Substitutions in a nanobody against a tautomerase-like protein

The target is a tautomerase-like protein from Actinomycetes: MPTITIDTPAPRPARRRAIAVRLTRWFADRGVDPAHVVIRFVDTGADTVFTGAVPVDALVRDADALPFASVTCCVGPDRDEWFRADLADEIAAALRVTEQTPFVHLEFRPTAPSLVYFARRGRLVRADQPGSPQKQGNQNR

The starting nanobody, numbered sequentially along the chain: QVQLQESGGGLVQAGGSLRLSCAVSGITVSDYFMYWYRQAPGKQRELVAIIATNGGTDYADSAKGRFTISRDNTKNTVYLQMDNLKPEDTAVYYCNALGPRRDYWGQGTQVTVSS

Predicted complex (target, then binder):
């Protein structure tokens, strides 16, 4: 049940859509239901993210490059280091991180599916247990 | 065996309309995110439209206001209604079904829009 939160100066809507689709397909290829992939953009302005006591926006040198990104990845604790490394590479490619991008920070937060809740029929239910008897109806998808 | 079969492509004059169909067997279309993509010669394949499992839709900027994705669950078929066609819409159009470890593609249907 991955949640990827991307703190960066807001890309244009078409760009955000392209990134969200790319990352959703990446997870789907690895067995995740596309409906359970959450990609969130947080428009992050000047004087919001600091490294070395310097705002990261002050380090930007190339107006055409990704200026900076701070990324939080909530993924299952059973995912191994190979999965995390591959995901980090995919996120970097999706965001077009280059040598001109002065700051990128990515953090993994192991989050068990039992700790994730989704709305279903007006109630928040655990993501890892659709968990109803076989007579509940059509979901369990 | 899963099959996605596109149809409805062809030659049309600019300003015209076409309706593409994607007939699906082996899976239930409402269980999958269904997409239309297109690829013009020498270009990368690009997203055109999405219909989510719950029926919600989204469109690429180039398609908004002109194209409509829809789904008929009784016929297990996804459609792309394309109105006010332009020469730049000339491409092979592909139907795609996406689920966990499931990524099914049709063979594509050619759409050619003449001036």
């Amino acid at each position: 049940m991955p949640t990827i939160t991307i703190d960066t100066p807001a890309p244009r809507p078409a760009r955000r859509r392209a990134i969200a689709v790319r990352l959703t397909r990446w997870f789907a290829d690895r067995g995740v239901d596309p409906a359970h992939v959450v990609i969130r953009f947080v428009d992050t302005g000047a004087d919001t993210v600091f490294t070395g006591a310097v705002p990261v926006d002050a380090l930007v040198r190339d107006a055409d490059a990704l200026p900076f990104a701070s990324v939080t990845c909530c993924v299952g604790p059973d995912r191994d280091e190979w999965f995390r490394a591959d995901l980090a590479d995919e996120i970097a490619a999706a965001l077009r991180v280059t040598e001109q991008t002065p700051f990128v920070h990515l953090e993994f937060r192991p989050t068990a599916p039992s700790l994730v809740y989704f709305a279903r029929r007006g109630r928040l239910v655990r993501a890892d247990q659709p968990g109803s008897p076989q007579k509940q109806g059509n979901q369990n998808r | 065996q899963v099959q996605l079969q596109e149809s409805g492509g062809g030659l049309v004059q600019a300003g015209g309309s076409l309706r593409l169909s994607c007939a699906v067997s082996g899976i239930t279309v409402s269980d999958y995110f269904m997409y239309w993509y297109r690829q013009a010669p020498g270009k990368q394949r690009e997203l055109v439209a999405i219909i989510a499992t719950n029926g919600g839709t989204d469109y690429a900027d180039s398609a908004k206001g002109r194209f409509t994705i829809s789904r008929d669950n009784t016929k297990n078929t996804v459609y792309l209604q394309m109105d006010n066609l332009k020469p730049e819409d000339t491409a092979v159009y592909y139907c795609n079904a996406l689920g966990p470890r499931r990524d099914y593609w049709g063979q594509g249907t050619q759409v050619t829009v003449s001036s």

All structures and changes in binding described here are computed predictions, not measurements.

1. Problem: What does Gly99Glu, in the nanobody's CDR3, do to the starting design? Solution: It is predicted to impair binding. Gly99 only grazes target Ala28 and Pro34, and the glutamate variant cannot be placed reliably. The loop may need glycine's small size or flexibility here.

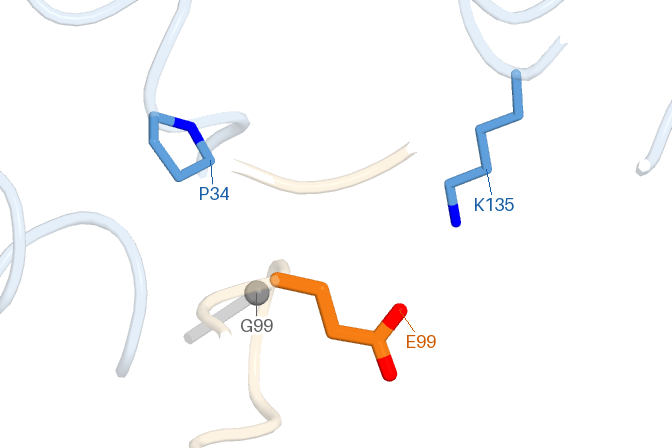
Gly99Glu beside target Pro34 and Lys135, with the old side chain gray, the new one orange and target residues blue. Throughout, dashed lines are the polar contacts of just the one model drawn; some don't hold up in repeat predictions, and the text doesn't count them.

2. Problem: How does Asp103Asn, also in CDR3, compare with the start? Solution: It ranks better and becomes the baseline. Asp103 forms a salt bridge with target Arg25 but lies near the target's negative Asp29. Neutral asparagine still hydrogen-bonds to Arg25, so relief from repulsion probably outweighs the lost salt bridge.

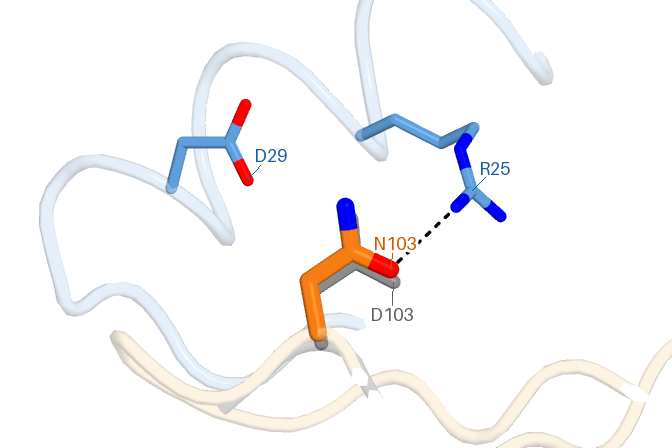
Asp103Asn with target Arg25 and Asp29.

3. Problem: What follows from Arg101Tyr in CDR3? Solution: The variant underperforms badly in silico. Arg101 makes a backbone-to-backbone hydrogen bond with target Ala28, bonds to the backbone of Arg30, and rests against Arg30 and Gly31. Tyrosine yields no dependable structure of the complex, perhaps because its rigid ring fits poorly at the end of this target helix.

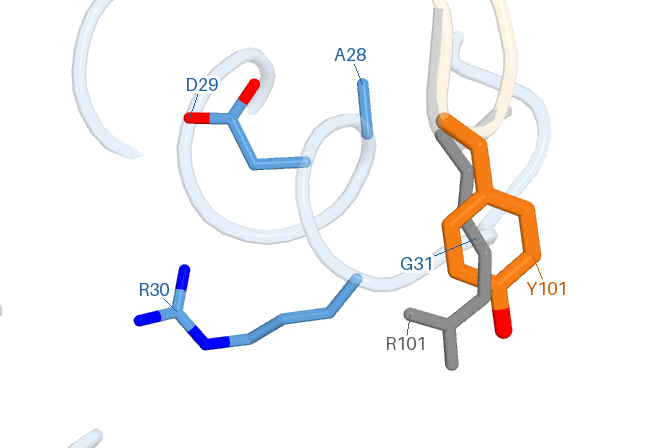
Arg101Tyr with target Ala28, Asp29, Arg30 and Gly31.

4. Problem: How do the CDR3 substitutions Pro100Ala and Asn103Gly fare together? Solution: They are predicted to diminish binding greatly. In the baseline, Pro100 lies against the target's Gly31–Asp33 loop and Asn103 bonds to Arg25. The variant's placement is uncertain. Both substitutions trim a contacting side chain and may loosen CDR3, but their effects cannot be separated.

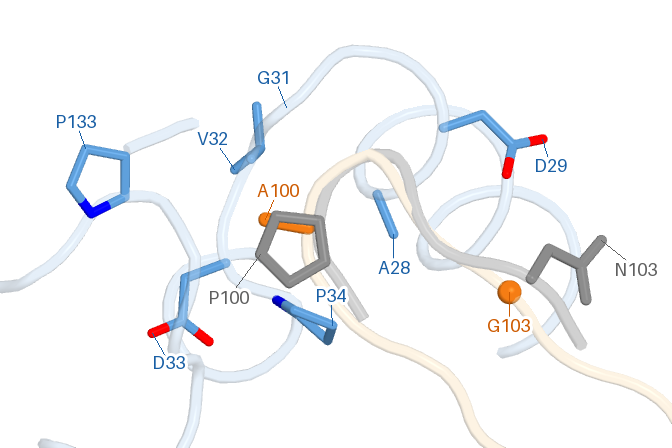
Pro100Ala and Asn103Gly with target Ala28, Asp29 and Gly31 through Pro34.

5. Problem: What happens with Arg101Gly and Asn103Asp in CDR3? Solution: The pair ranks worse. Gly101 keeps the backbone bond to target Ala28 but gives up the contacts with Arg30 and Gly31. Asp103 regains the salt bridge to target Arg25 along with the unfavorable closeness to Asp29, undoing the substitution of variant 2.

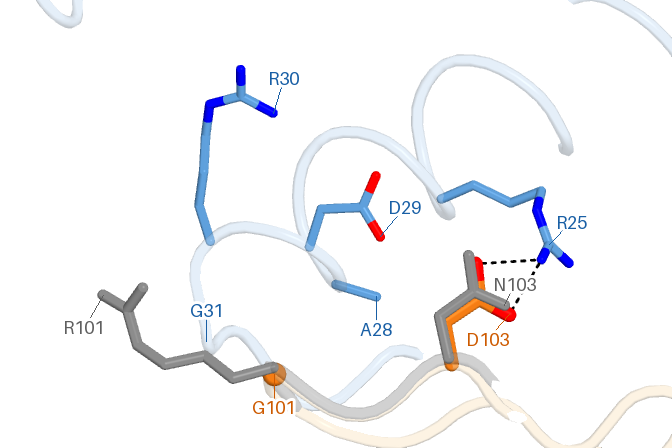
Arg101Gly and Asn103Asp with target Arg25 and Ala28 through Gly31.

6. Problem: What is the effect of Ile50Leu in CDR2 with Arg102Lys in CDR3? Solution: This variant outperforms the baseline in silico, and both substitutions are carried forward. Ile50 just brushes target Val21, whereas Leu50 has no lasting contact. Neither arginine nor lysine at 102 steadily touches the target, so the contacts do not explain the gain.

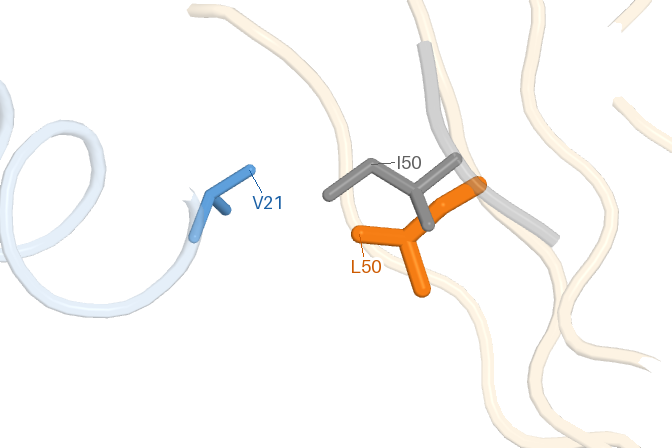
Ile50Leu near target Val21.

7. Problem: How does Thr53Gln in CDR2 fare with Asn103Asp? Solution: Predicted binding is much impaired. Thr53 makes no consistent contact, and the longer glutamine only skims target Asp33 and Ala35. Asp103 exchanges the hydrogen bond to target Arg25 for a salt bridge. Variant 2 suggests that this reversal contributes to the loss, although Gln53 may too.

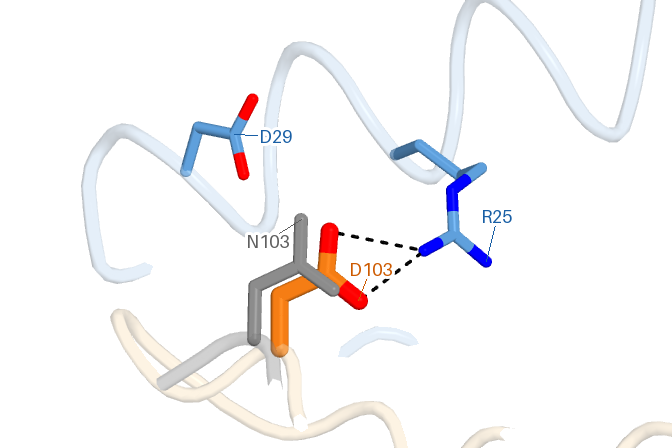
Asn103Asp with target Arg25 and Asp29.

8. Problem: What do Leu98Phe and Arg101Lys do in CDR3? Solution: They rank far worse. Leu98 nestles against target Arg25, Ala28 and Pro34, while Arg101 holds the neighboring helix end. No trustworthy arrangement emerges for the variant. Phenylalanine may be too bulky, and lysine lacks arginine's branched hydrogen-bonding group, but neither is tested alone.

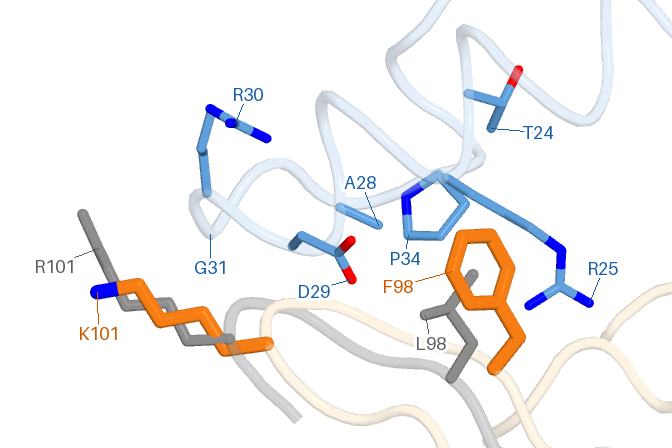
Leu98Phe and Arg101Lys with target Arg25, Ala28, Arg30, Gly31 and Pro34.

9. Problem: How does Pro100Asn in CDR3 compare with the baseline? Solution: It is predicted to diminish binding. Asparagine touches target Gly31 and Val32 and adds hydrogen bonds to their backbone, but loses proline's contact with Asp33. Next door, the nanobody's Arg101 lets go of target Arg30. Proline's ring probably holds CDR3 in a shape worth more than the added bonds.

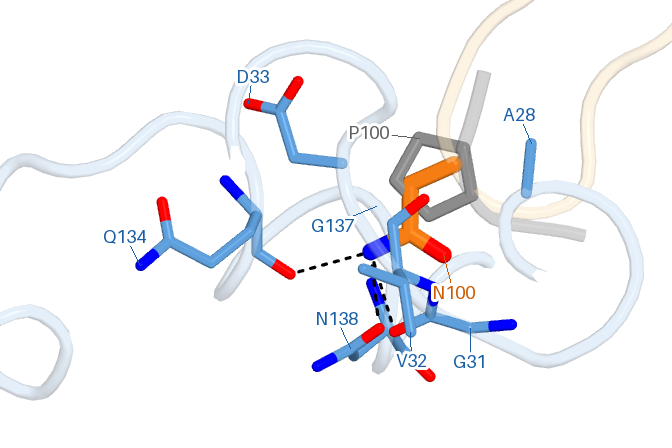
Pro100Asn with target Ala28, Gly31, Val32 and Asp33.

10. Problem: What do Arg101Gly and Asn103Asp do now that the baseline carries Leu50 and Lys102? Solution: The variant underperforms by a wide margin in silico. As before, Gly101 retains only the backbone bond to target Ala28, and Asp103 pairs with Arg25 while sitting near Asp29. The same contact changes do not explain why the drop is larger this time.

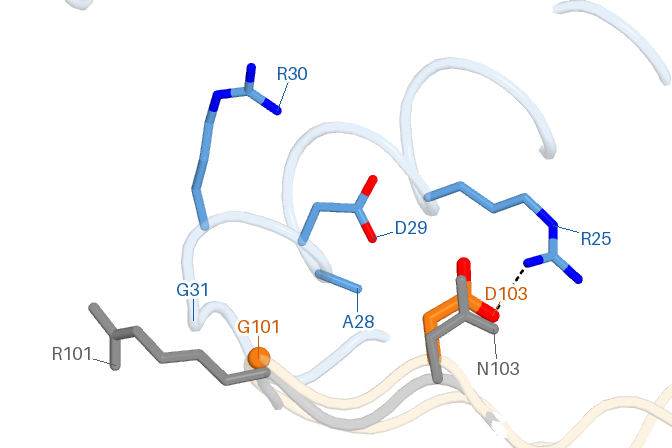
Arg101Gly and Asn103Asp with target Arg25 and Ala28 through Gly31.

11. Problem: What results from Asp58Asn in CDR2 with Leu98Asp in CDR3? Solution: The pair is predicted to impair binding severely. Asn58 still leans on target Arg17 but loses the salt bridge. Asp98 gains one with target Arg25, yet abandons leucine's packing on Ala28 and Pro34 and brings negative charge near Asp29. The nanobody shifts, and its Asn103 no longer bonds to Arg25. Either substitution could account for the loss.

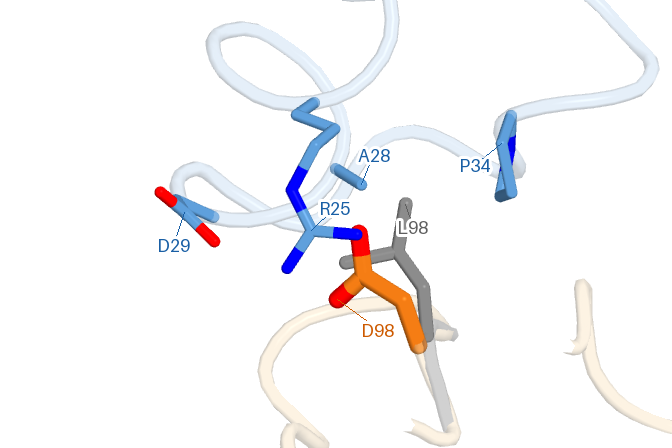
Leu98Asp with target Arg25, Ala28, Asp29 and Pro34.

12. Problem: How do Phe33Met in CDR1 and Thr53Ser in CDR2 perform? Solution: They rank worse. Phe33 covers target Pro34 and Ala35, whereas methionine reaches only Pro34. Ser53 makes a glancing contact with Ala35, and the nanobody's Tyr37 gains a hydrogen bond to target Arg25. These additions apparently do not make up for the aromatic ring.

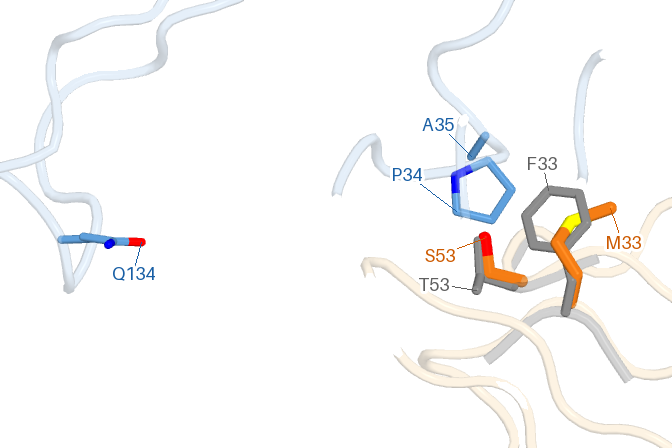
Phe33Met and Thr53Ser with target Pro34, Ala35 and Gln134.

13. Problem: What happens when Thr53Pro in CDR2 accompanies Asn103Asp? Solution: A large loss of binding is predicted. Neither threonine nor proline at 53 engages the target steadily, though proline could distort CDR2. Asp103 again forms its salt bridge with target Arg25, and again the variant trails the asparagine-bearing baseline.

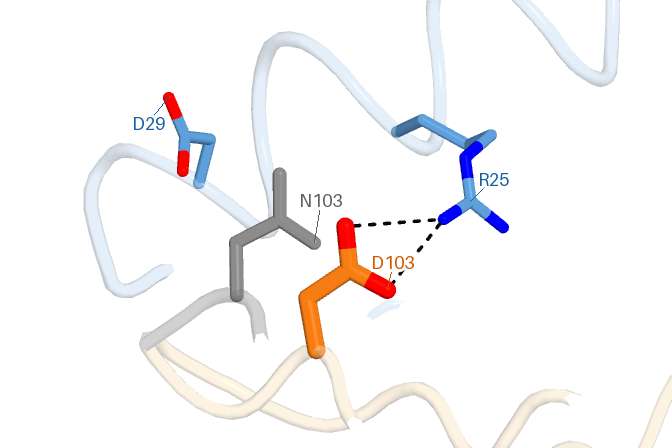
Asn103Asp with target Arg25 and Asp29.

14. Problem: What is the effect of Phe33Ile in CDR1 with Thr53Asn in CDR2? Solution: The variant underperforms in silico. Isoleucine keeps target Pro34 but loses Ala35, which Asn53 scarcely reaches. Around target Arg25, the nanobody's Tyr35 and Tyr37 gain packing and Tyr37 a hydrogen bond, while Asn103 loses its bond. As in variant 12, the ring at 33 seems to matter, but position 53 changes too.

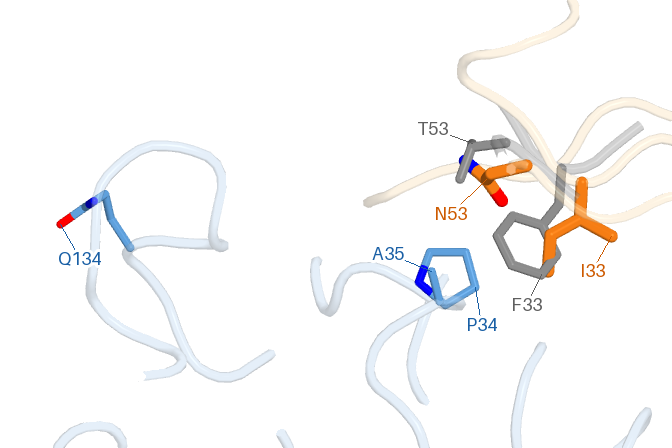
Phe33Ile and Thr53Asn with target Pro34, Ala35 and Gln134.

15. Problem: How do Ser30Gly in CDR1 and Asn54Ser in CDR2 fare? Solution: They are predicted to boost binding, and both join the baseline. Neither position holds a contact with the target before or after, and the nanobody's Leu98 loses its packing against target Pro34. The contacts leave the gain unexplained, though a change in loop shape is possible.

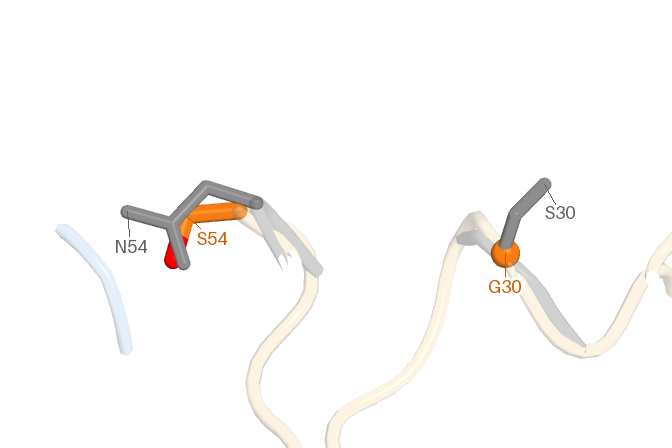
Ser30Gly and Asn54Ser, with the old nanobody laid onto the new pose and no target residue close enough to draw.

16. Problem: What does Arg101Asn do in CDR3? Solution: It ranks about level with the baseline, which keeps arginine. Asparagine preserves the backbone bond to target Ala28. It loses arginine's packing and the bond to Arg30, but hydrogen-bonds to the backbone of Gly31. This suggests that bonding to the target's backbone matters more here than positive charge.

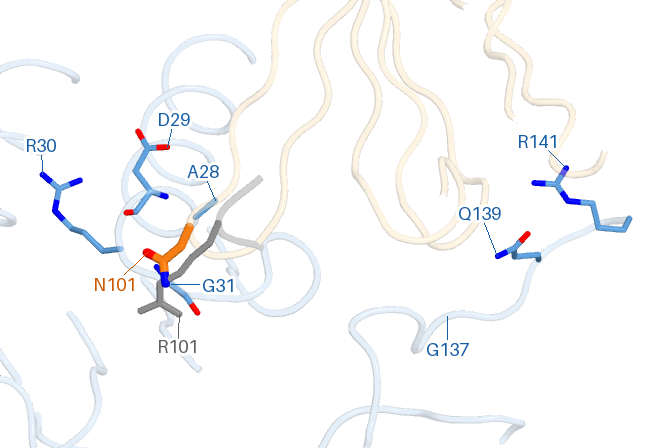
Arg101Asn with target Ala28, Asp29, Arg30 and Gly31.

The best design is variant 15, carrying Ser30Gly, Ile50Leu, Asn54Ser, Arg102Lys and Asp103Asn. It ranks far better than the start, and its predicted interface is moderately confident.

The final sequence: QVQLQESGGGLVQAGGSLRLSCAVSGITVGDYFMYWYRQAPGKQRELVALIATSGGTDYADSAKGRFTISRDNTKNTVYLQMDNLKPEDTAVYYCNALGPRKNYWGQGTQVTVSS

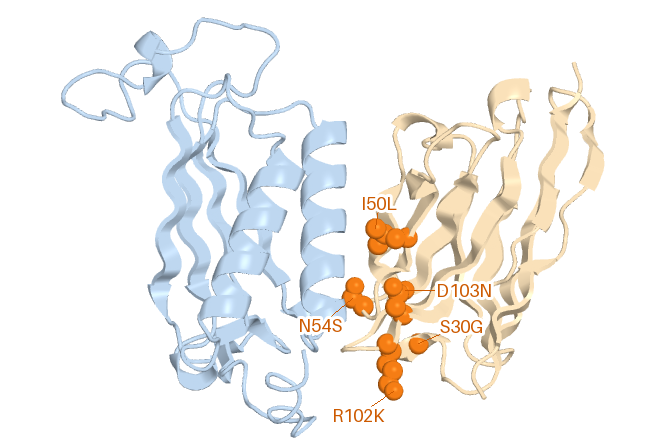
The whole final complex, with the target pale blue, the nanobody pale orange and side chains that differ from the start as orange spheres.

The predictions favor a CDR3 that follows the target from helical Arg25 into the Gly31–Asp33 loop. It has leucine at 98 against Arg25 and Ala28, glycine at 99, proline at 100 against the loop, and arginine or asparagine at 101 bonding to the target's backbone. Neutral Asn96 and Asn103 serve as partners for target Arg25.

Outside CDR3, the predictions favor keeping aromatic Phe33 over target Pro34 and Ala35. Target Arg17 is held by salt bridges from the nanobody's Asp58 and Asp61, packing from Leu47 and a backbone hydrogen bond from Tyr59, despite the like-charged Lys64 nearby. Of these, only position 58 is varied, and never alone.

The predictions disfavor glutamate at 99, tyrosine at 101 and replacing Pro100. Less certainly, since these changes come in pairs, they disfavor phenylalanine at 98, glycine or lysine at 101, and losing the ring at 33. They also argue against answering target Arg25 with aspartate at 103, and probably at 98, most likely because the target's own Asp29 lies one helical turn away.